# Redesigning a minibinder for NapD, swap by swap

Our target is the chaperone NapD from Rhodoferax sp.

The target sequence, possibly a single domain of the protein: MNISSAIVYAKPLHEARLLRQLKELPGVEIHANTDDGRLIVTLECDNDVQAVDLYKTIEHLPGALSVAMIFQQTEPNPEQELTPCK

Our starting minibinder, 86 residues long: SRRRRAVAVAVARAAAQPEVLGESDPDRRIEILLSTAKRVLREELGIEISPAQERELRRRLRRAEDDPEAMLRAMAQQMNAVLRQN

Folding the sequences together gives this model.
């Protein structure tokens, strides 16, 4: 599983369209739409390949200027994560 | 996992506040990020950070104060470091 937080910077006047497009993407959750054209999202995917594909998809949305990845974490297996380390 | 999702959510909550990515007093921005990280760690994971961990987080945030995206990354990195120690 891959979980990340990103800021999607929208082209002027494209914020509403970009928001709608992001809502259609599986694994994307929108946390905020700032007054200055920034959309705050989390991306949750099954694996790193899907995460890269989703990131590329967002970067190429017509209303997107850029995507800034703020935090990214990869989990190899949820069952292994629950295993005691001590 | 709950822990990694908590870090991603904290980043998103902080970034959603207008004072974090917009124009604002750097000291105010630092306090918002610090309080957000502490609240998420306590409320979602039951973790209280130590005074030393709080001082380190504040130091890291101050070093990045010229770049709000860098401040958000610093918060996430330090939250992750706290999780590795707990």
């Amino acid at each position: 599983m891959n979980i990340s937080s990103a800021i999607v910077y929208a082209k002027p006047l494209h914020e509403a369209r970009l928001l709608r497009q992001l809502k259609e993407l599986p694994g994307v959750e929108i946390h905020a739409n700032t007054d200055d054209g920034r959309l705050i999202v989390t991306l949750e995917c099954d694996n790193d390949v899907q995460a890269v594909d989703l990131y590329k998809t967002i970067e190429h949305l017509p209303g997107a200027l850029s995507v800034a990845m703020i935090f990214q974490q990869t989990e190899p297996n949820p069952e292994q994560e629950l295993t005691p380390c001590k | 996992s709950r822990r990694r999702r908590a870090v991603a959510v904290a980043v998103a909550r902080a970034a959603a506040q207008p004072e974090v990515l917009g124009e604002s007093d750097p000291d105010r921005r630092i306090e918002i990020l610090l309080s957000t990280a502490k609240r998420v760690l306590r409320e979602e994971l039951g973790i209280e950070i130590s005074p030393a961990q709080e001082r380190e987080l504040r130091r890291r945030l101050r070093r990045a104060e010229d770049d709000p995206e860098a401040m958000l990354r610093a918060m996430a990195q330090q939250m992750n470091a706290v999780l590795r120690q707990n």

Every structure here is predicted, and every outcome rests on a computed interface score that no experiment has confirmed.

## Round 1: Ala16Phe and Leu21Glu

We begin with Ala16Phe in the binder's helix 1 and Leu21Glu in helix 2. Predicted binding is reduced, so the starting design remains the current lead.

Binder Ala16 grazes target His31, Ala32, Thr34 and Ile40. Binder Leu21 rests against target Ile7 and Arg38, with a backbone hydrogen bond to the latter. The variant cannot be placed reliably, so we can only infer a cause: the ring may be too large, or the charge may spoil leucine's nonpolar contact.

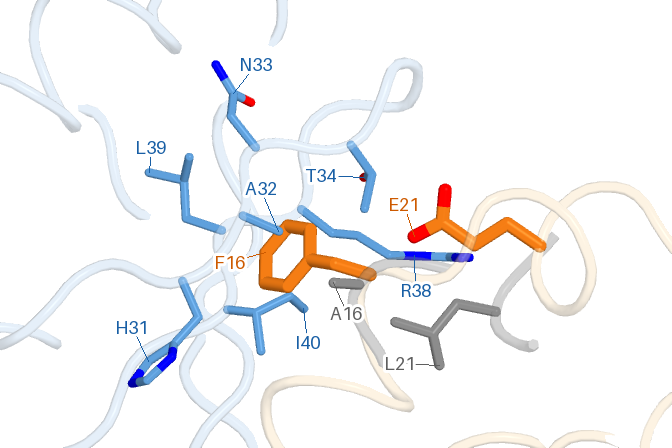
Ala16Phe and Leu21Glu are laid onto the earlier pose near target His31, Arg38 and Ile40, with old side chains gray, new ones orange and target residues blue. Here and below, any dashes link polar atoms that lie close in one sampled model; the discussion ignores those that don't recur across predictions.

## Round 2: Val7Pro and Glu69Tyr

Next come Val7Pro in helix 1 and Glu69Tyr in helix 5. Predicted binding is essentially unchanged, and we keep neither swap.

Proline gives up valine's contact with target Phe71. Tyrosine retains glutamate's hydrogen bond to target Tyr9, adds one to Arg38, and leans on Ile7 instead of Ile70. The binder shifts, and its Ala8 takes over from Arg4 against target Gln73 and Glu75. Gains and losses appear to cancel.

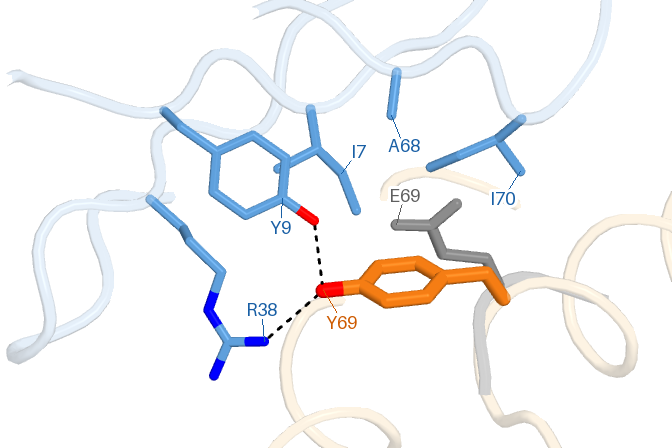
Glu69Tyr is shown with target Ile7, Tyr9, Arg38 and Ile70.

## Round 3: Ala12Gly and Leu72His

Now take Ala12Gly in helix 1 with Leu72His in helix 5. The pair is inferior by the score.

In the current lead, Ala12 sits against target His31, while Leu72 just brushes target Ile7 and Ile70. The variant has no dependable pose. Glycine could loosen the helix, and histidine may be too polar for those isoleucines, but we cannot separate the effects.

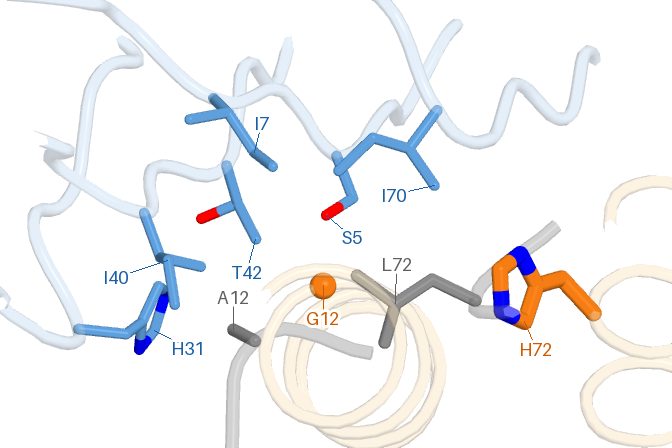
Ala12Gly and Leu72His appear with target Ile7, His31 and Ile70.

## Round 4: Arg5Ile and Asn80Asp

With Arg5Ile in helix 1 and Asn80Asp in helix 5, the modelled interface holds roughly steady. The current lead stays.

Arginine's salt bridge to target Glu44 disappears, and isoleucine finds no lasting partner. Aspartate trades asparagine's hydrogen bond to target Gln73 for contact with Phe71, which binder Ala8 lets go. The contacts don't explain why these losses cost so little.

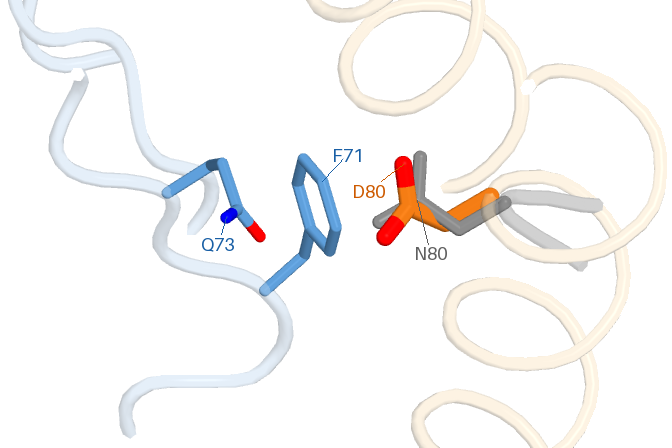
Asn80Asp is drawn beside target Phe71 and Gln73.

## Round 5: Leu21Ser and Ala76Leu

This round combines Leu21Ser in helix 2 with Ala76Leu in helix 5. It is predicted to diminish binding, and we set it aside.

Serine removes the nonpolar bulk lying against target Ile7 and Arg38. Leucine adds bulk where alanine already meets target Phe71. We may be opening a gap and creating a clash, though there is no trustworthy pose to check.

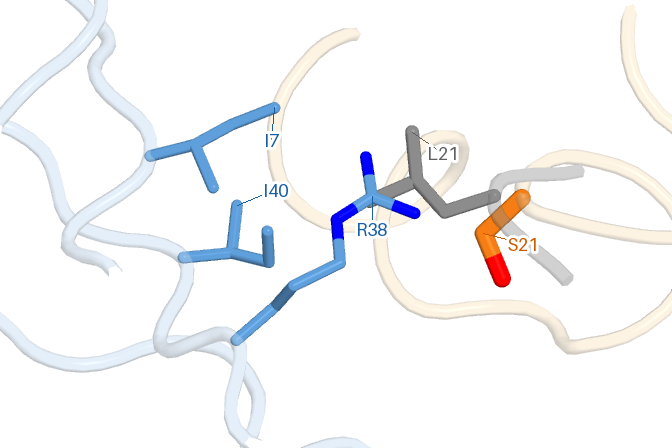
Leu21Ser is shown near target Ile7, Arg38 and Ile40.

## Round 6: Ala16Glu and Arg73Tyr

What about Ala16Glu in helix 1 with Arg73Tyr in helix 5? The modelled interface deteriorates.

Binder Arg73 hydrogen-bonds to the backbone of target Met69 and lies along Ile70, a double job that a rigid tyrosine may struggle to copy. Glutamate, meanwhile, brings a charge toward target Ala32 and Ile40, which alanine only skims. The variant's placement is uncertain, so both explanations are tentative.

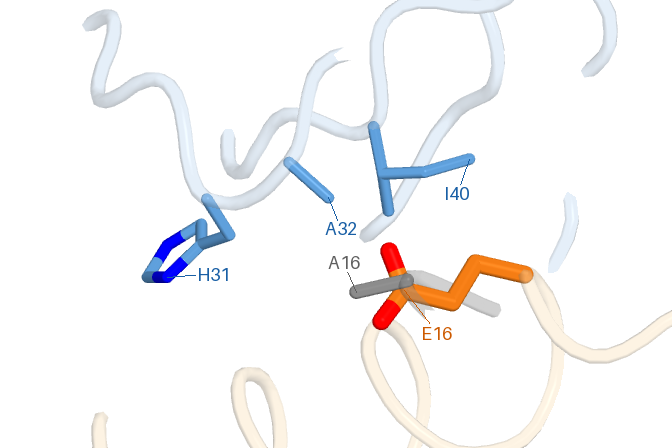
Ala16Glu appears with target His31, Ala32 and Ile40.

## Round 7: Arg4Val and Gly22His

Here we have Arg4Val in helix 1 and Gly22His in helix 2. Predicted binding is improved, and this becomes the current lead.

Valine keeps arginine's contacts with target Gln73 and Glu75 and adds Ile3 and Phe71, natural partners for a nonpolar side chain. Where glycine hardly reached the target, histidine hydrogen-bonds to its Asp36. The backbone hydrogen bond to target Arg38 passes from binder Leu21 to Ala15, while Leu21 and Ala8 lose some packing. Either swap could be responsible for the gain.

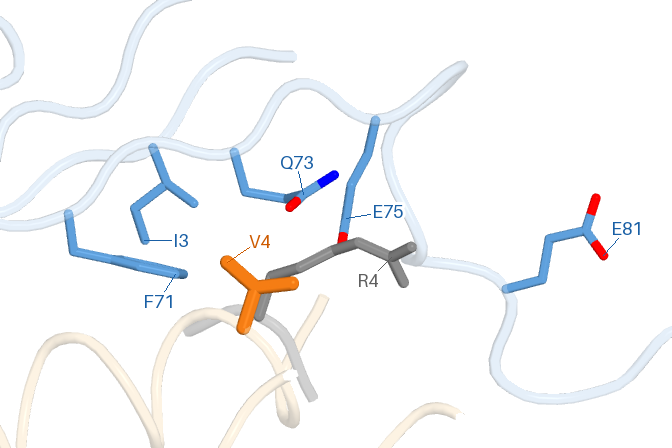
Arg4Val is shown among target Ile3, Phe71, Gln73 and Glu75.

## Round 8: Arg5Tyr and Ala76Met

On that background we try Arg5Tyr in helix 1 and Ala76Met in helix 5. The result is far inferior by the score.

Tyrosine cannot replace arginine's salt bridge to target Glu44, but round 4 tolerated that loss. Crowding is another possibility, whether from the ring or from methionine where alanine meets target Phe71. No reliable pose emerges to settle it.

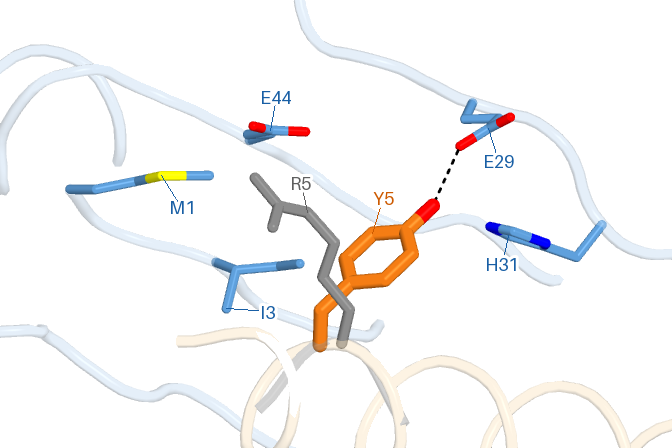
Arg5Tyr is drawn with target Ile3, Glu29, His31 and Glu44.

## Round 9: Val4Arg and Val7Arg

Two helix 1 swaps follow, Val4Arg and Val7Arg. They are predicted to diminish binding, so both valines stay.

The restored Arg4 forms a salt bridge with target Glu75 but misses Phe71. Binder Arg7 leaves that ring too and finds nothing steady. Binder Ala8 and Val11 pick it up, yet packing is lost at target Ile70 and Ile40. Plausibly, this nonpolar patch suits valines better than long, charged side chains.

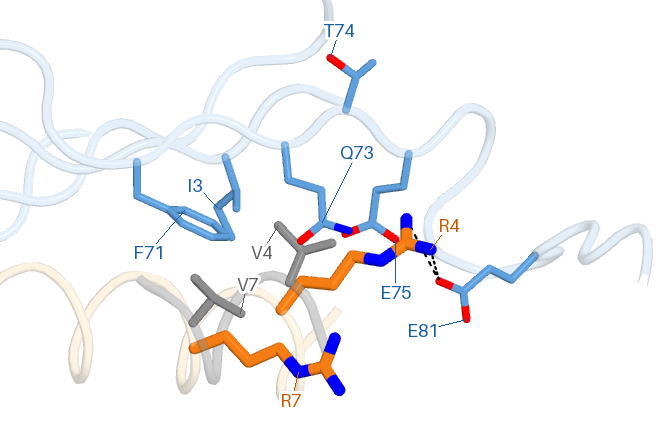
Val4Arg and Val7Arg appear near target Ile3, Phe71, Gln73 and Glu75.

## Round 10: Val4Ile and Ala8Trp

Staying in helix 1, we make Val4Ile and Ala8Trp. Predicted binding is sharply reduced.

Isoleucine adds just one carbon beside target Ile3 and Phe71. Tryptophan puts a double ring where alanine lightly touches target Ser5 and Thr42. That makes tryptophan the likelier culprit, although the swaps come together and the complex cannot be modelled with confidence.

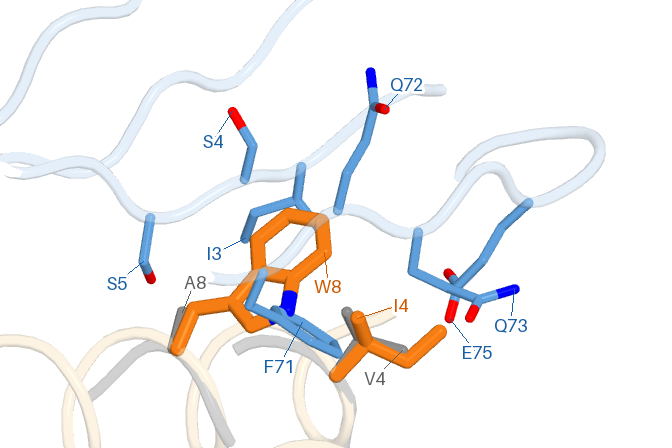
Val4Ile and Ala8Trp are laid onto the earlier pose beside target Ile3, Ser5 and Phe71.

## Round 11: Ser1Arg and Leu72Val

Now consider Ser1Arg in the opening loop and Leu72Val in helix 5. This variant is inferior by the score.

Serine hydrogen-bonds to target Glu75 through both backbone and side chain, whereas arginine holds on to nothing. Valine settles against target Ile70 more than leucine does, but binder Glu69 loses that same partner, and binder Ala15 loses target Arg38 and Ile40. Those losses seem to outweigh the new packing.

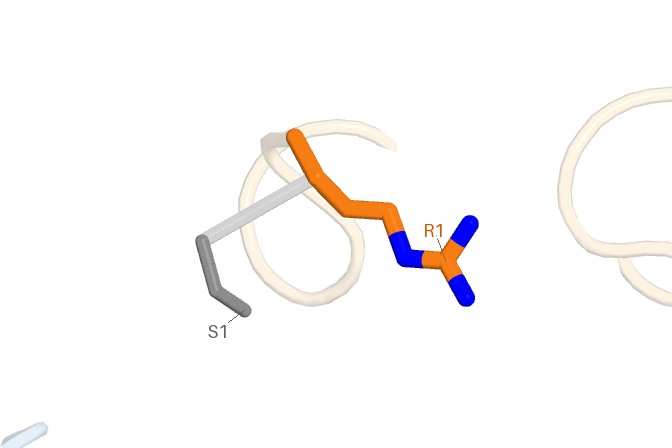
Ser1Arg is shown with the old binder laid onto the new pose and no target residue close enough to draw.

## Round 12: Ala76Leu and Arg84Gly

Both Ala76Leu and Arg84Gly fall in helix 5. The modelled interface deteriorates badly, leaving no credible pose.

Binder Arg84 only grazes target Gln73, though glycine could fray the helix end. Binder Ala76 faces target Phe71, and this is the third setback involving a larger residue there. Space looks tight, even if a second swap clouds each case.

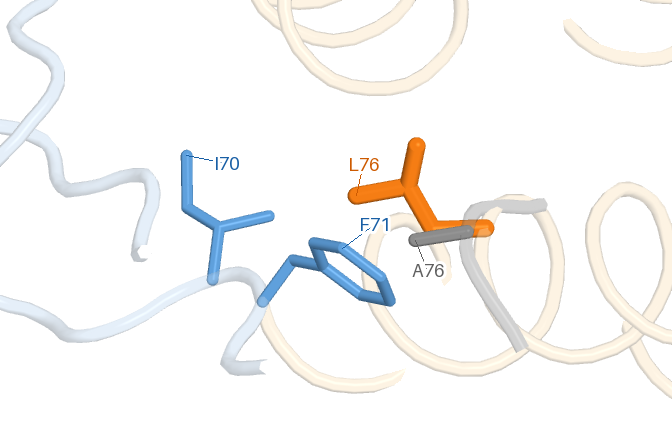
Ala76Leu is drawn beside target Ile70 and Phe71.

## Round 13: Arg5Lys and Val11Ala

Back in helix 1, we make Arg5Lys and Val11Ala. Together they are predicted to boost binding, and both enter the current lead.

Arginine pairs with target Glu44 alone, while lysine bridges Glu29 and Glu44, apparently a good fit for this acidic spot. Alanine keeps only a trace of valine's contact with target Ser5 and Ile70. Trimming it may let the helix settle, since binder Ala8, Val9 and Ala15 gain contacts with target Phe71, His31 and Ile7, respectively.

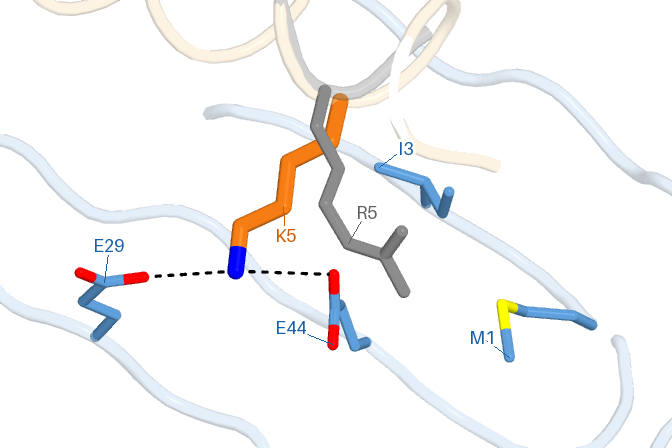
Arg5Lys appears with target Ile3, Glu29 and Glu44.

## Round 14: Ala15Gly and Ala16Val

Next are two neighbours in helix 1, Ala15Gly and Ala16Val. The modelled interface improves greatly, and we carry both forward.

Glycine surrenders alanine's packing against target Ile7 and Ile40 and its backbone hydrogen bond to Arg38. Next door, valine turns a glancing touch into real packing against target Thr34, Arg38 and Ile40. Binder Arg13 gains a hydrogen bond to the backbone of target His31, and binder Ala12 moves from that histidine to target Ile70. Binder Val7 and Leu21 lose contacts. Perhaps glycine makes room for a compact, nonpolar valine, but neither swap is tested alone.

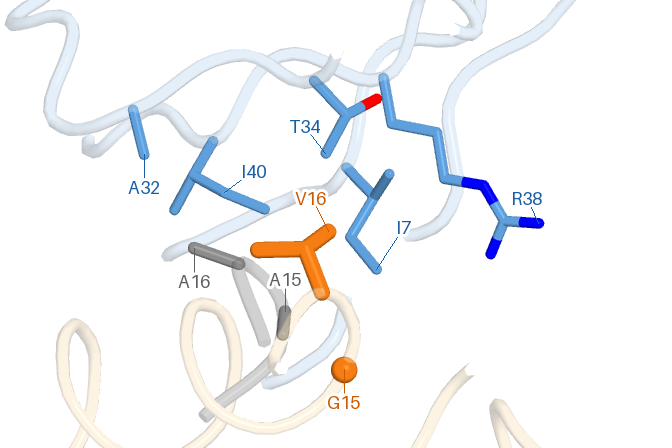
Ala15Gly and Ala16Val are shown with target Ile7, Thr34, Arg38 and Ile40.

## Round 15: Val4Asn and Val16Gln

Val4Asn and Val16Gln put two amides on helix 1. Predicted binding is strongly reduced.

Asparagine gains a hydrogen bond to target Glu75 but loses Ile3 and Phe71. Glutamine still meets target Thr34 and Ile40 but loses Arg38, and binder Ala12 comes away from target Ile70. The added hydrogen bond seems poor compensation for the valines' nonpolar packing.

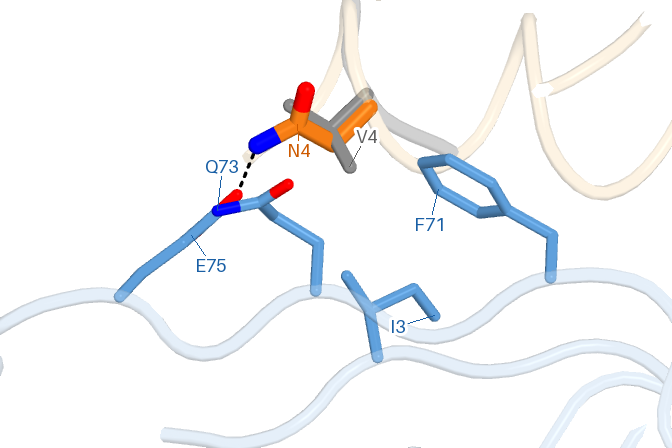
Val4Asn is drawn among target Ile3, Phe71, Gln73 and Glu75.

## Round 16: Lys5Leu and Arg13Ala

We turn to Lys5Leu and Arg13Ala, again in helix 1. By the score, the pair is far inferior to the current lead.

Leucine cannot make lysine's salt bridges to target Glu29 and Glu44, and alanine drops arginine's hydrogen bond to the backbone of target His31. The binder adopts a different pose, with leucine against target Phe71. That suggests these polar contacts help hold the helix in register.

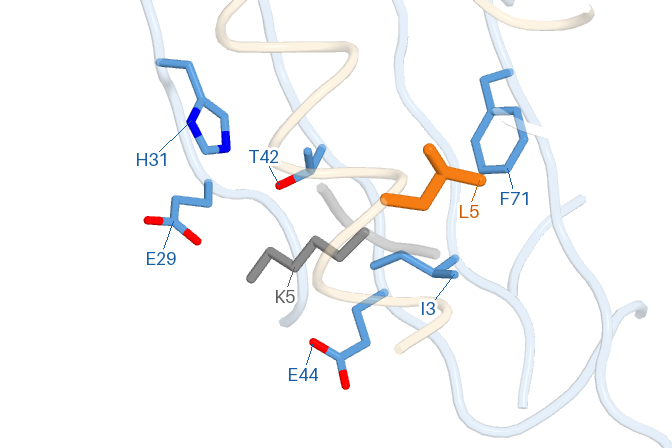
Lys5Leu appears with target Glu29, His31, Glu44 and Phe71.

## Round 17: Lys5Leu and Val9Ala

Lys5Leu returns, this time with Val9Ala one helical turn along. The combination is predicted to diminish binding severely, and we keep neither swap.

Leucine lies against target Ile3 and Thr42, and alanine preserves valine's contact with target His31. The pose shifts, costing binder Ser1 a hydrogen bond to target Glu75 and binder Val4 its contact with target Gln73. The missing salt bridges are the common suspect in both leucine rounds. Since isoleucine was tolerated here in round 4, their importance may depend on the surrounding design.

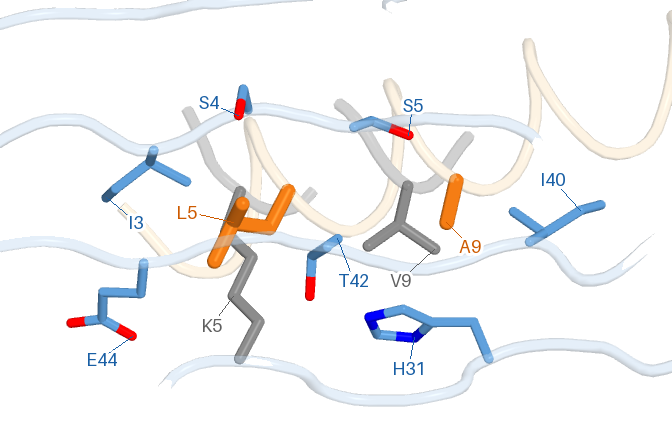
Lys5Leu and Val9Ala are shown near target Ile3, His31, Thr42 and Glu44.

## The design with Arg4Val, Arg5Lys, Val11Ala, Ala15Gly, Ala16Val and Gly22His

Our best design comes from round 14 and includes the swaps from rounds 7 and 13. It is far superior to the start by the score, and its interface is predicted with confidence.

Its sequence is: SRRVKAVAVAAARAGVQPEVLHESDPDRRIEILLSTAKRVLREELGIEISPAQERELRRRLRRAEDDPEAMLRAMAQQMNAVLRQN

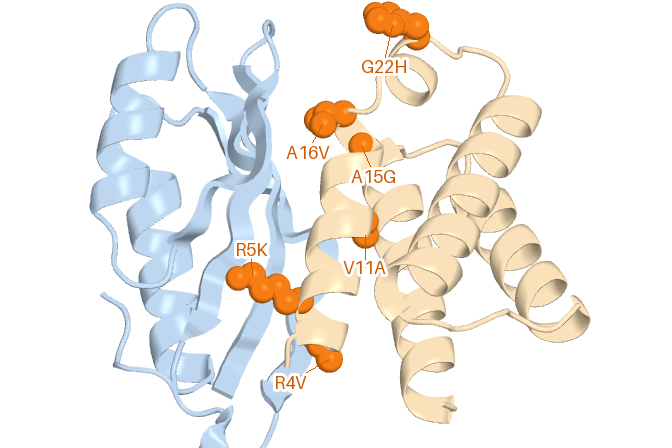
The whole final complex has the target in pale blue and the binder in pale orange, with side chains that differ from the start as orange spheres.

## What NapD wants from a binder

The predictions favor helices 1 and 5 lying across the target's strands. Because every swap came with a partner, preferences at single positions remain inferences.

On helix 1, they favor compact, nonpolar side chains: Val4 against target Ile3 and Phe71, and Val16 against target Thr34, Arg38 and Ile40. Between them sit the binder's small Ala8, Ala11, Ala12 and Gly15, which probably allow a close approach. Polar contacts appear to set the register, with binder Ser1 reaching target Glu75, binder Lys5 bridging target Glu29 and Glu44, and binder Arg13 meeting the backbone of target His31.

On helix 5, they favor keeping the original residues. Binder Glu69 hydrogen-bonds to target Tyr9, binder Arg73 to the backbone of target Met69, and binder Asn80 and Arg84 to target Gln73. Binder Leu72 covers target Ile70, and the small Ala76 fits against target Phe71.

As for what to avoid in the binder, the predictions disfavor bulky residues at positions 8 and 76, polar replacements at 4, 16 and 21, aromatic rings at 5, 16 and 73, and leucine in place of Lys5. Overall, they reward a close fit of small, nonpolar side chains, bordered by well-placed salt bridges and hydrogen bonds.